# A nanobody against a helical face of a *Devosia* monooxygenase

The nanobody covered a largely helical surface of the antibiotic biosynthesis monooxygenase from *Devosia* sp., where acidic and polar side chains lay among leucines and alanines, near a loop tyrosine. Every structure and binding outcome described here was computed, not measured.

Target sequence: MKYVIGWLRMKPGRRDDLLARIRPFAAASREEEGVIFFEVNPSDAEADVVTFVECYESEAVHQRHLATPEHDVLLADIALMGIGGRFHHIYPERTDTHDLAF

Starting nanobody: EVQLVESGGGLVEAGGSLRLSCVASGLTRFIFEMAWFRQVPGQEREFVSHINTRTGSTYYADSVKGRFTISRDNAKNAMYLQMNELKPDDTAVYYCAAARAPLYDGSVPENYGFWGQGTQVTVSS

The predicted pose of the binder on its target:
């Protein structure tokens, strides 16, 4: 199991443009075999920042996702509209899951 | 998209040396790991070596450690494998591979999303 958590800083005024491009990509990513979840949101704290929370069954699943033609289109959009980012690749030795119902 | 082209394969006598090259083209800015694998027909791909393109950190299979050296020229988008003290058991097709993210295990071929077509290395006794 692999988690990816990170952020991208966008050029001023470009965050909503990237979010509009990435929402259909995120929806398609959630349907890929072995993608457990894929979430992209505007940062609550910083106006030009987009946050990512992703989970994959394995490193191989994540790398297959990264190699798709659709991901190359996203990388081109990020290169055009973004200025930088930081991503954490997390390989947990243990994951405990607790569901809440109300 | 990324294309990888290997070169430098050929026939060499046991004990000799050979240098392989892999040139990457296309969207190479987002390649963070590169590797060499080799394959003998009818067998699975065997890990040879990998390099992190940002830190320069290297790793080698035990069978080649001390004889082979991986290196990278970031300006040329090229990776090299210097092979010294070659043995008949080093005979294989050598493949260049690349990944869009740093890998916790760069020895697993399934962790690489881009592959070259391969170059033949033949070591005669």
């Amino acid at each position: 199991m692999k988690y990816v958590i990170g952020w991208l800083r966008m050029k001023p005024g470009r965050r909503d443009d990237l979010l509009a491009r990435i929402r259909p990509f995120a929806a398609a990513s959630r349907e890929e075999e072995g993608v457990i979840f894929f979430e992209v949101n505007p940062s609550d704290a910083e106006a030009d920042v987009v946050t990512f929370v992703e989970c994959y069954e394995s490193e191989a699943v994540h790398q297959r996702h990264l190699a798709t033609p659709e991901h190359d289109v996203l990388l081109a959009d990020i290169a055009l509209m973004g200025i930088g980012g930081r991503f954490h690749h997390i390989y947990p030795e243990r994951t405990d899951t607790h569901d809440l119902a109300f | 998209e990324v294309q990888l082209v290997e070169s430098g394969g050929g026939l060499v006598e046991a004990g000799g040396s050979l240098r392989l090259s892999c040139v990457a083209s296309g969207l190479t800015r987002f390649i963070f790991e590169m590797a060499w694998f080799r394959q003998v027909p009818g067998q699975e791909r065997e890990f040879v070596s990998h390099i992190n393109t940002r830190t320069g950190s290297t790793y080698y299979a035990d069978s080649v450690k001390g004889r082979f050296t991986i290196s990278r020229d970031n300006a040329k988008n090229a990776m090299y494998l210097q092979m010294n003290e070659l043995k008949p058991d080093d005979t294989a097709v050598y493949y260049c591979a690349a990944a869009r993210a740093p890998l916790y295990d760069g020895s697993v071929p399934e962790n690489y999303g881009f592959w070259g077509q391969g170059t033949q290395v033949t070591v005669s006794s």

Residues are numbered sequentially along each chain, not by an antibody scheme. Each mutant was compared with its parent, the best design so far.

## 1. R29N/N111S

The binder's R29, in CDR1, grazed target A79, while N111, in CDR3, rested against target E59. According to the prediction, the mutant bound worse than the parent. No reliable pose emerged, and this pair alone could not separate the two effects.

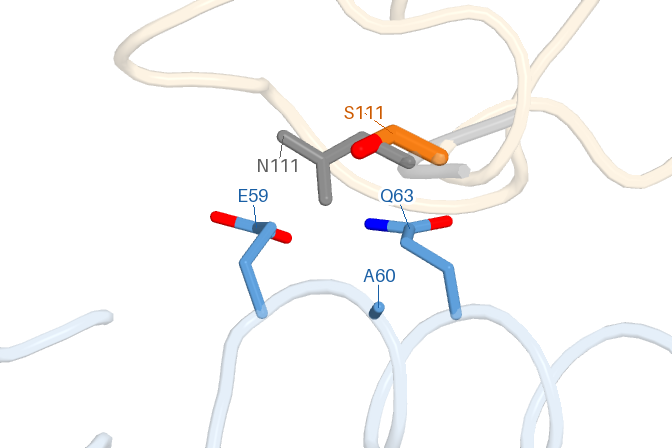
N111S beside target E59, A60 and Q63, with the old side chain gray, the new one orange and target residues blue. Throughout, dashed lines are the polar contacts of just the one model drawn; the description keeps to bonds found in a majority of the models.

## 2. F30Y/Y104V

F30 in CDR1 lay against target L75, and Y104 in CDR3 against target Y91. The binder ended up with poorer predicted binding. Its placement was uncertain, but either mutation could have disturbed a nonpolar contact.

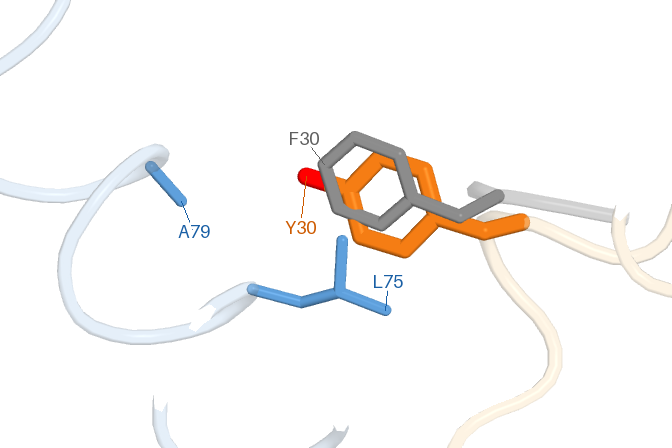
F30Y with target L75 and A79.

## 3. N111S

This mutation shortened the CDR3 asparagine that met target E59. It made computed binding weaker. Although no dependable pose resulted, N111S alone sufficed for a loss, perhaps because serine could not reach the glutamate.

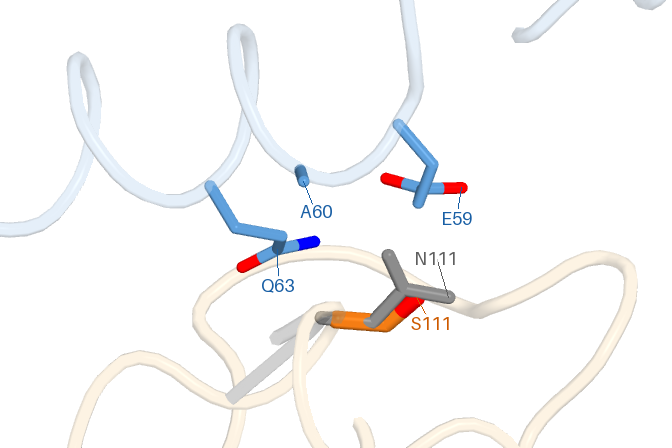
N111S with target E59, A60 and Q63.

## 4. T55S/Y104R

T55 in CDR2 had no consistent target contact, whereas Y104 in CDR3 leaned on target Y91. The mutant was predicted to bind better and became the parent.

S55 remained uninvolved. R104 kept the Y91 contact and added a backbone hydrogen bond to target E59. The binder also gained backbone hydrogen bonds from A101 to target Q63 and from D105 to E59, and a hydrogen bond from N111 to E59. Arginine's positive charge may have settled CDR3 against this acidic site, though neither mutation was tested alone.

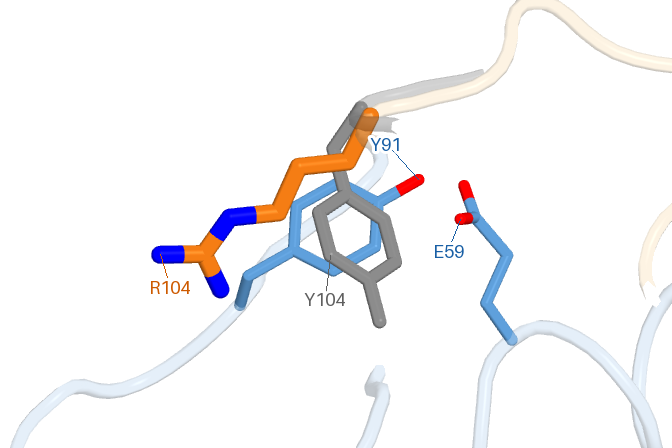
Y104R with target E59 and Y91.

## 5. R29H/F114I

R29 in CDR1 brushed target A79, and F114 in CDR3 covered target A67. Modelled binding ended up far worse. No trustworthy pose was found, but branched isoleucine may have been a poor substitute for a flat ring over alanine.

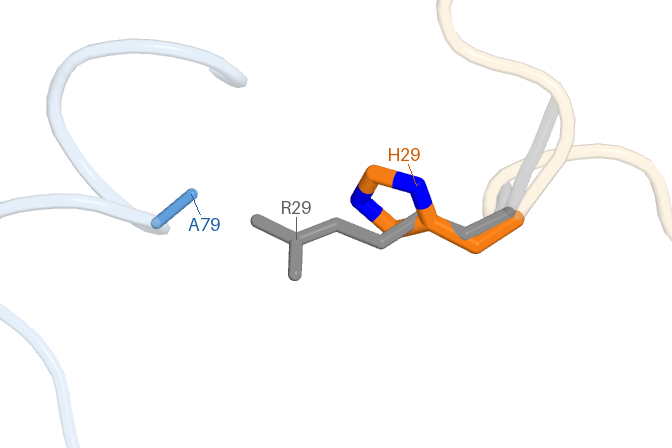
R29H near target A79, with the mutant laid onto the parent's pose.

## 6. R104Y/N111D

In CDR3, R104 contacted target E59 and Y91, while N111 hydrogen-bonded to E59 and the backbone of target A60. The pair made predicted binding far weaker, leaving no credible pose. Aspartate lacks asparagine's hydrogen-bond donor and would probably repel E59, just as the reversion removed a nearby positive charge.

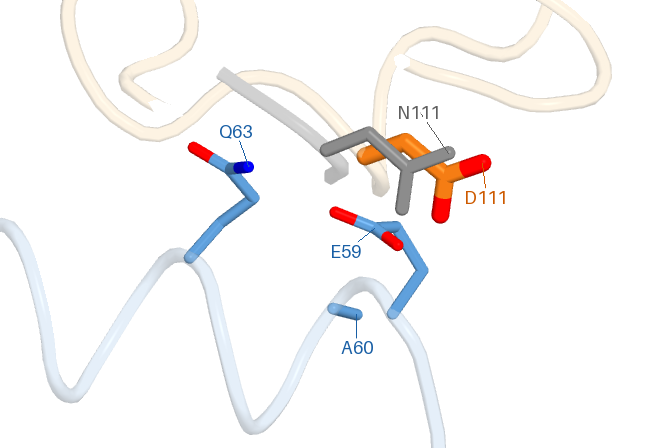
N111D with target E59, A60 and Q63.

## 7. F30Y/F114G

The binder's F30 and F114 sat against target L75 and A67, respectively. According to the prediction, this mutant bound far worse than the parent. Its contacts were unresolved, but glycine removed a whole aromatic side chain, and tyrosine may have brought an unwelcome hydroxyl to a nonpolar patch.

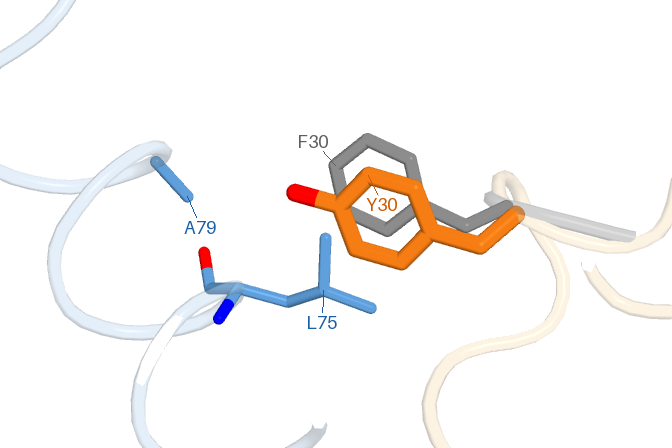
F30Y near target L75 and A79, overlaid on the parent's pose.

## 8. R104Y/N111Y

Both CDR3 residues, R104 and N111, formed hydrogen bonds to target E59. With tyrosine at each position, computed binding ended up far worse. The binder could not be placed reliably. A bulky ring at 111 plausibly disrupted the polar network, compounding any cost of losing the arginine.

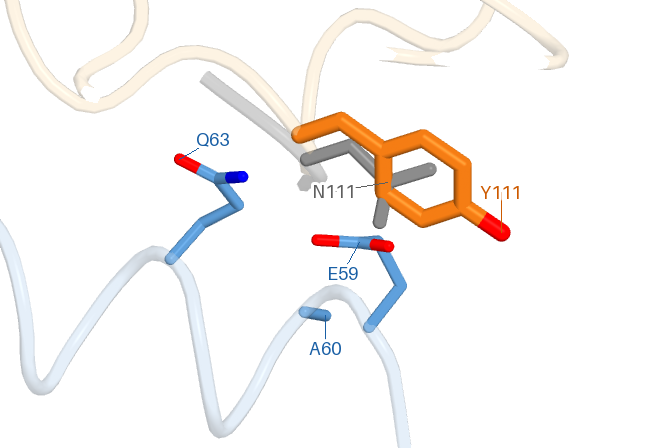
N111Y with target E59, A60 and Q63.

## 9. R100K/D105F

R100 in CDR3 formed a salt bridge with target D72, lay along target L66 and L75, and made a backbone hydrogen bond to target Q63. The binder's D105 made one to target E59. The mutations made predicted binding much weaker, with no clear pose. Lysine kept the charge but may have lacked arginine's reach, and phenylalanine could have reshaped the loop.

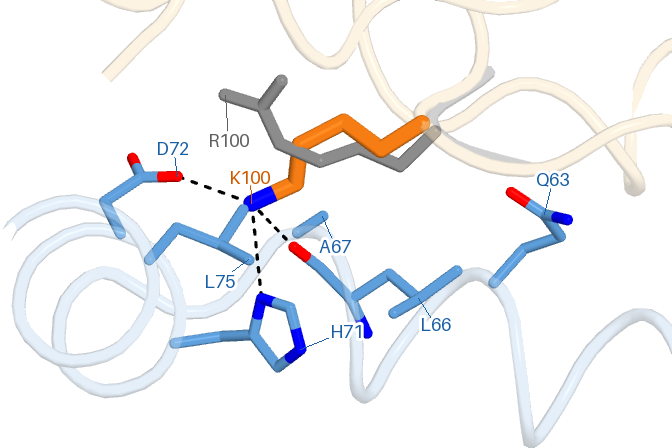
R100K with target Q63, L66, A67, H71, D72 and L75.

## 10. P102L/L103E

In CDR3, P102 skimmed target K2, E59, Q63, H89 and Y91, while L103 pressed against E59 and Q63. The mutant was predicted to bind far worse than the parent. Its geometry was uncertain, although repulsion between the new glutamate and E59 was one plausible cause.

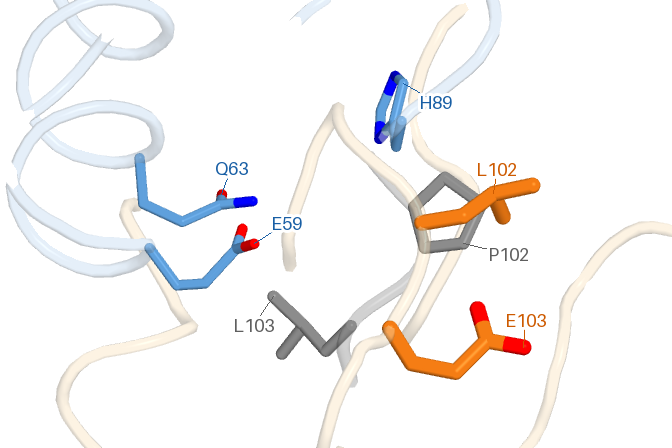
P102L/L103E with target E59, Q63 and H89.

## 11. F30G/P102Y

The binder's F30 rested on target L75, while its P102 made only glancing contacts. Modelled binding ended up much poorer, and no convincing pose emerged. Removing the phenyl ring may have uncovered L75, but the two mutations were not separated here.

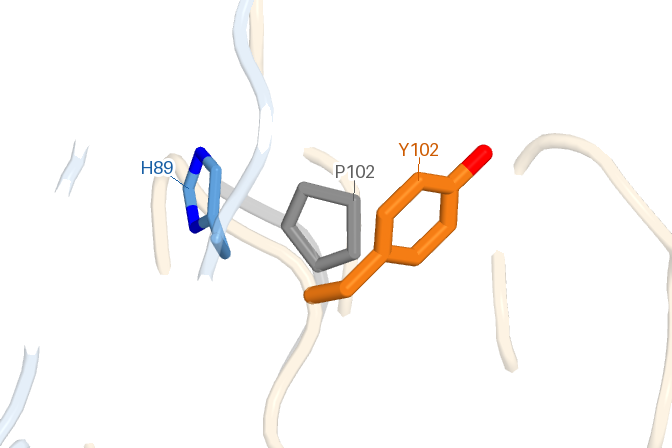
P102Y with target H89.

## 12. R100K/F114L

In CDR3, R100 paired with target D72 and F114 covered target A67. These conservative substitutions made computed binding far weaker. No contacts could be assigned, but the result suggested that preserving charge and hydrophobicity was insufficient, and that shape mattered at one or both positions.

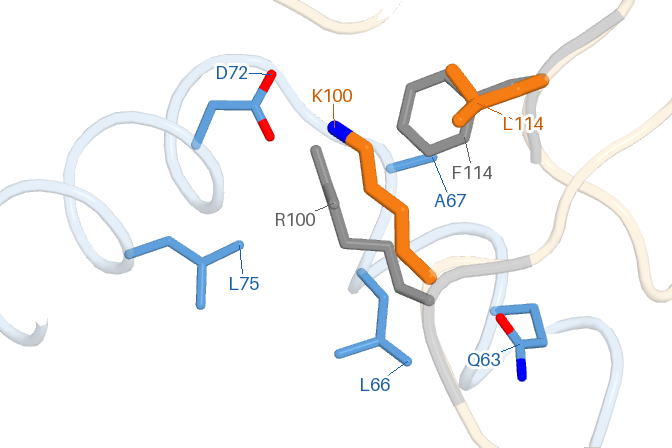
R100K/F114L near target Q63, L66, A67, D72 and L75, overlaid on the parent's pose.

## 13. L103V

L103 in CDR3 lay against target E59 and Q63. According to the prediction, the valine mutant bound better, and it became the parent. V103 only grazed those residues. A smaller, uncharged side chain may have relieved crowding around polar groups that were engaged in hydrogen bonds.

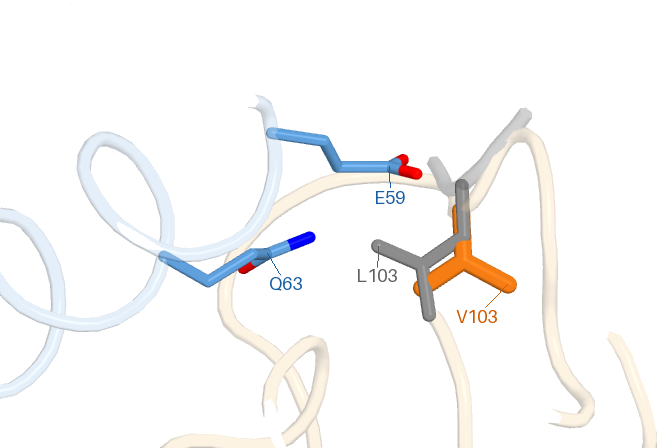
L103V with target E59 and Q63.

## 14. A101S/E110F

In CDR3, A101 made a backbone hydrogen bond to target Q63, and E110 lightly touched target A60 and Q63. The binder ended up with far worse predicted binding and no settled pose. Serine may have disturbed the close backbone approach, or phenylalanine may have suited the polar edge poorly.

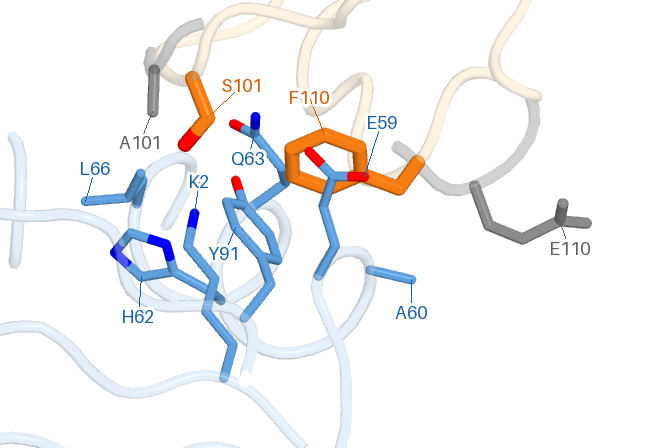
A101S/E110F near target residues including E59, A60, H62 and Q63, overlaid on the parent's pose.

## 15. A101Y

This mutation enlarged the CDR3 alanine whose backbone bonded to target Q63. It made modelled binding far weaker. No reliable pose was obtained, but a likely explanation was that the ring had no room against the helix.

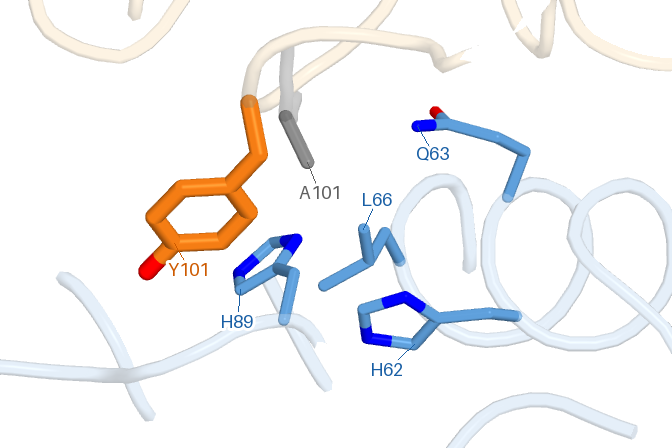
A101Y with target H62, Q63, L66 and H89.

## 16. E33D/P102Y

E33 in CDR1 had no lasting target contact, and P102 in CDR3 brushed target E59, Q63 and Y91. The mutant was predicted to bind better and became the parent.

D33 remained uninvolved, Y102 brushed the same residues, and the binder's R100 lost its backbone hydrogen bond to Q63. These contacts did not explain the gain. Tolerance of Y102 here did, however, point toward F30G as the liability in mutant 11.

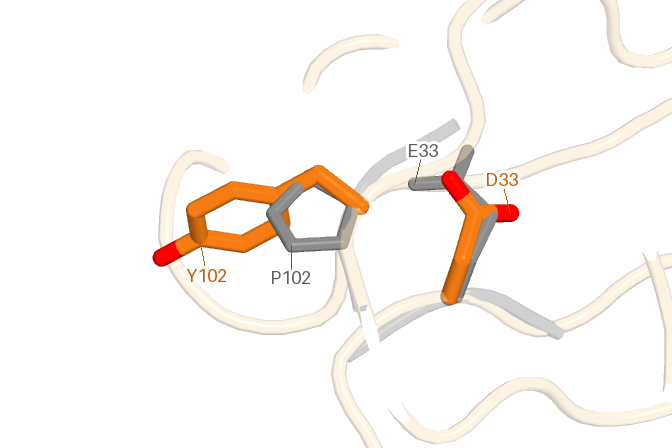
E33D/P102Y, with no target residue close enough to be drawn.

## 17. V103L/R104Y

In CDR3, V103 grazed target E59 and Q63, while R104 bonded to E59 and lay against target Y91. With both reverted, computed binding ended up far worse.

L103 regained its closer contacts, Y104 met Y91, and the binder's R100 gained hydrogen bonds to Q63 and the backbone of target L66. However, the bonds from binder positions 104, 105 and 111 to E59 vanished, as did that from A101 to Q63. This network apparently outweighed the contacts gained.

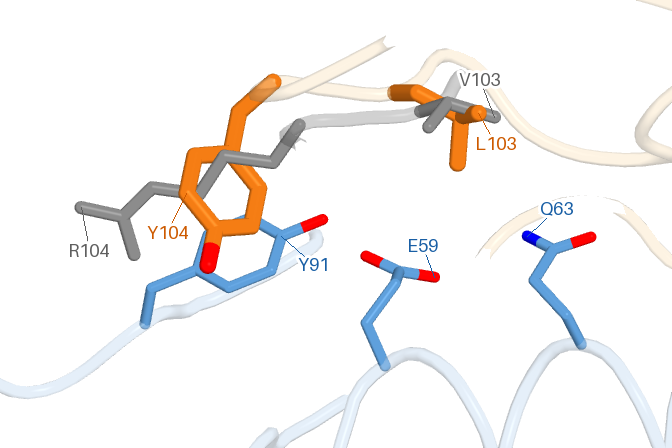
V103L/R104Y with target E59, Q63 and Y91.

## 18. L27I/N111S

L27 in CDR1 touched target D72 and L75, while N111 in CDR3 hydrogen-bonded to target E59 and A60. The pair made predicted binding much weaker, with no dependable pose. Serine probably failed to preserve those bonds, consistent with mutant 3, while the effect of isoleucine remained unknown.

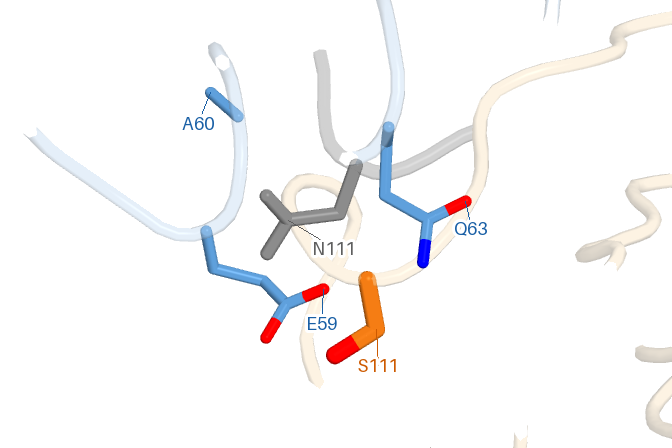
N111S with target E59, A60 and Q63.

## 19. A101L/E110W

The binder's A101 bonded through its backbone to target Q63, and its E110 skimmed target A60 and Q63. According to the prediction, the mutant bound far worse than the parent. Its placement was unresolved. Crowding at 101 would agree with A101Y, although tryptophan may also have contributed.

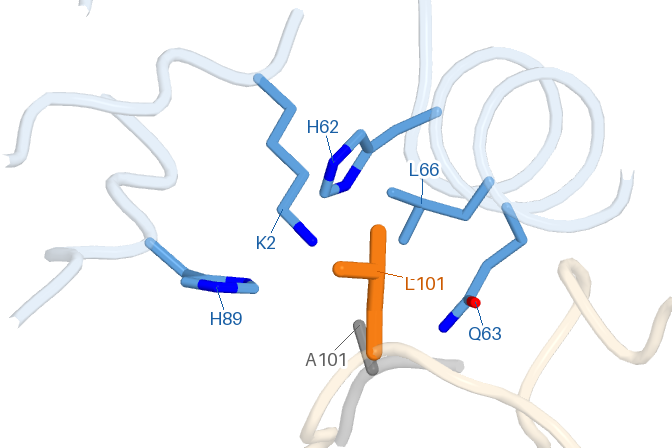
A101L near target K2, H62, Q63, L66 and H89, overlaid on the parent's pose.

## The resulting design and the target's preferences

The best design was mutant 16, carrying E33D/T55S/P102Y/L103V/Y104R. It was predicted to bind far better than the starting nanobody, with a confidently modelled interface.

Final nanobody: EVQLVESGGGLVEAGGSLRLSCVASGLTRFIFDMAWFRQVPGQEREFVSHINTRSGSTYYADSVKGRFTISRDNAKNAMYLQMNELKPDDTAVYYCAAARAYVRDGSVPENYGFWGQGTQVTVSS

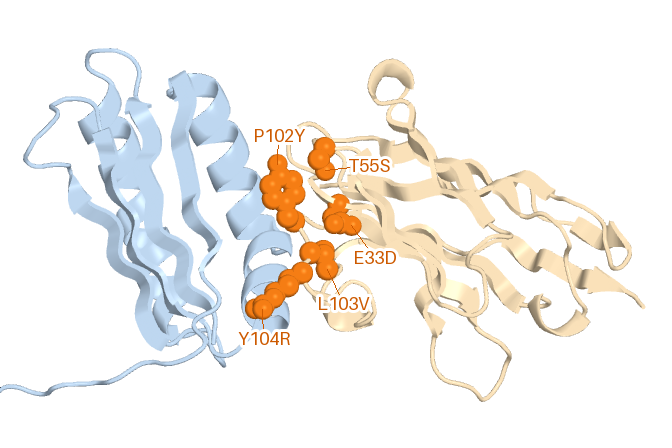
The whole final complex, with the target pale blue, the binder pale orange and side chains that differ from the start as orange spheres.

The predictions favored a CDR3 that hydrogen-bonded to target E59 and Q63 through the backbone at binder positions 101, 104 and 105 and the amide of N111. This arrangement went with a small alanine at 101 and arginine at 104, and it fared better with valine than leucine at 103.

Elsewhere, the favored designs kept the binder's R100 paired with target D72, its nonpolar L27 and F30 against target L75, and its aromatic F114 over target A67. Support for these four positions was less direct, because each was changed only alongside another. The framework residue E1, whose backbone bonded to target D72, was never varied.

The predictions argued against bulk at binder position 101 and against replacing N111, most clearly with serine. On the evidence of paired mutations only, they also disfavored lysine at 100, glutamate at 103, a return to tyrosine at 104, aromatic residues at 110, and loss of either interface phenylalanine.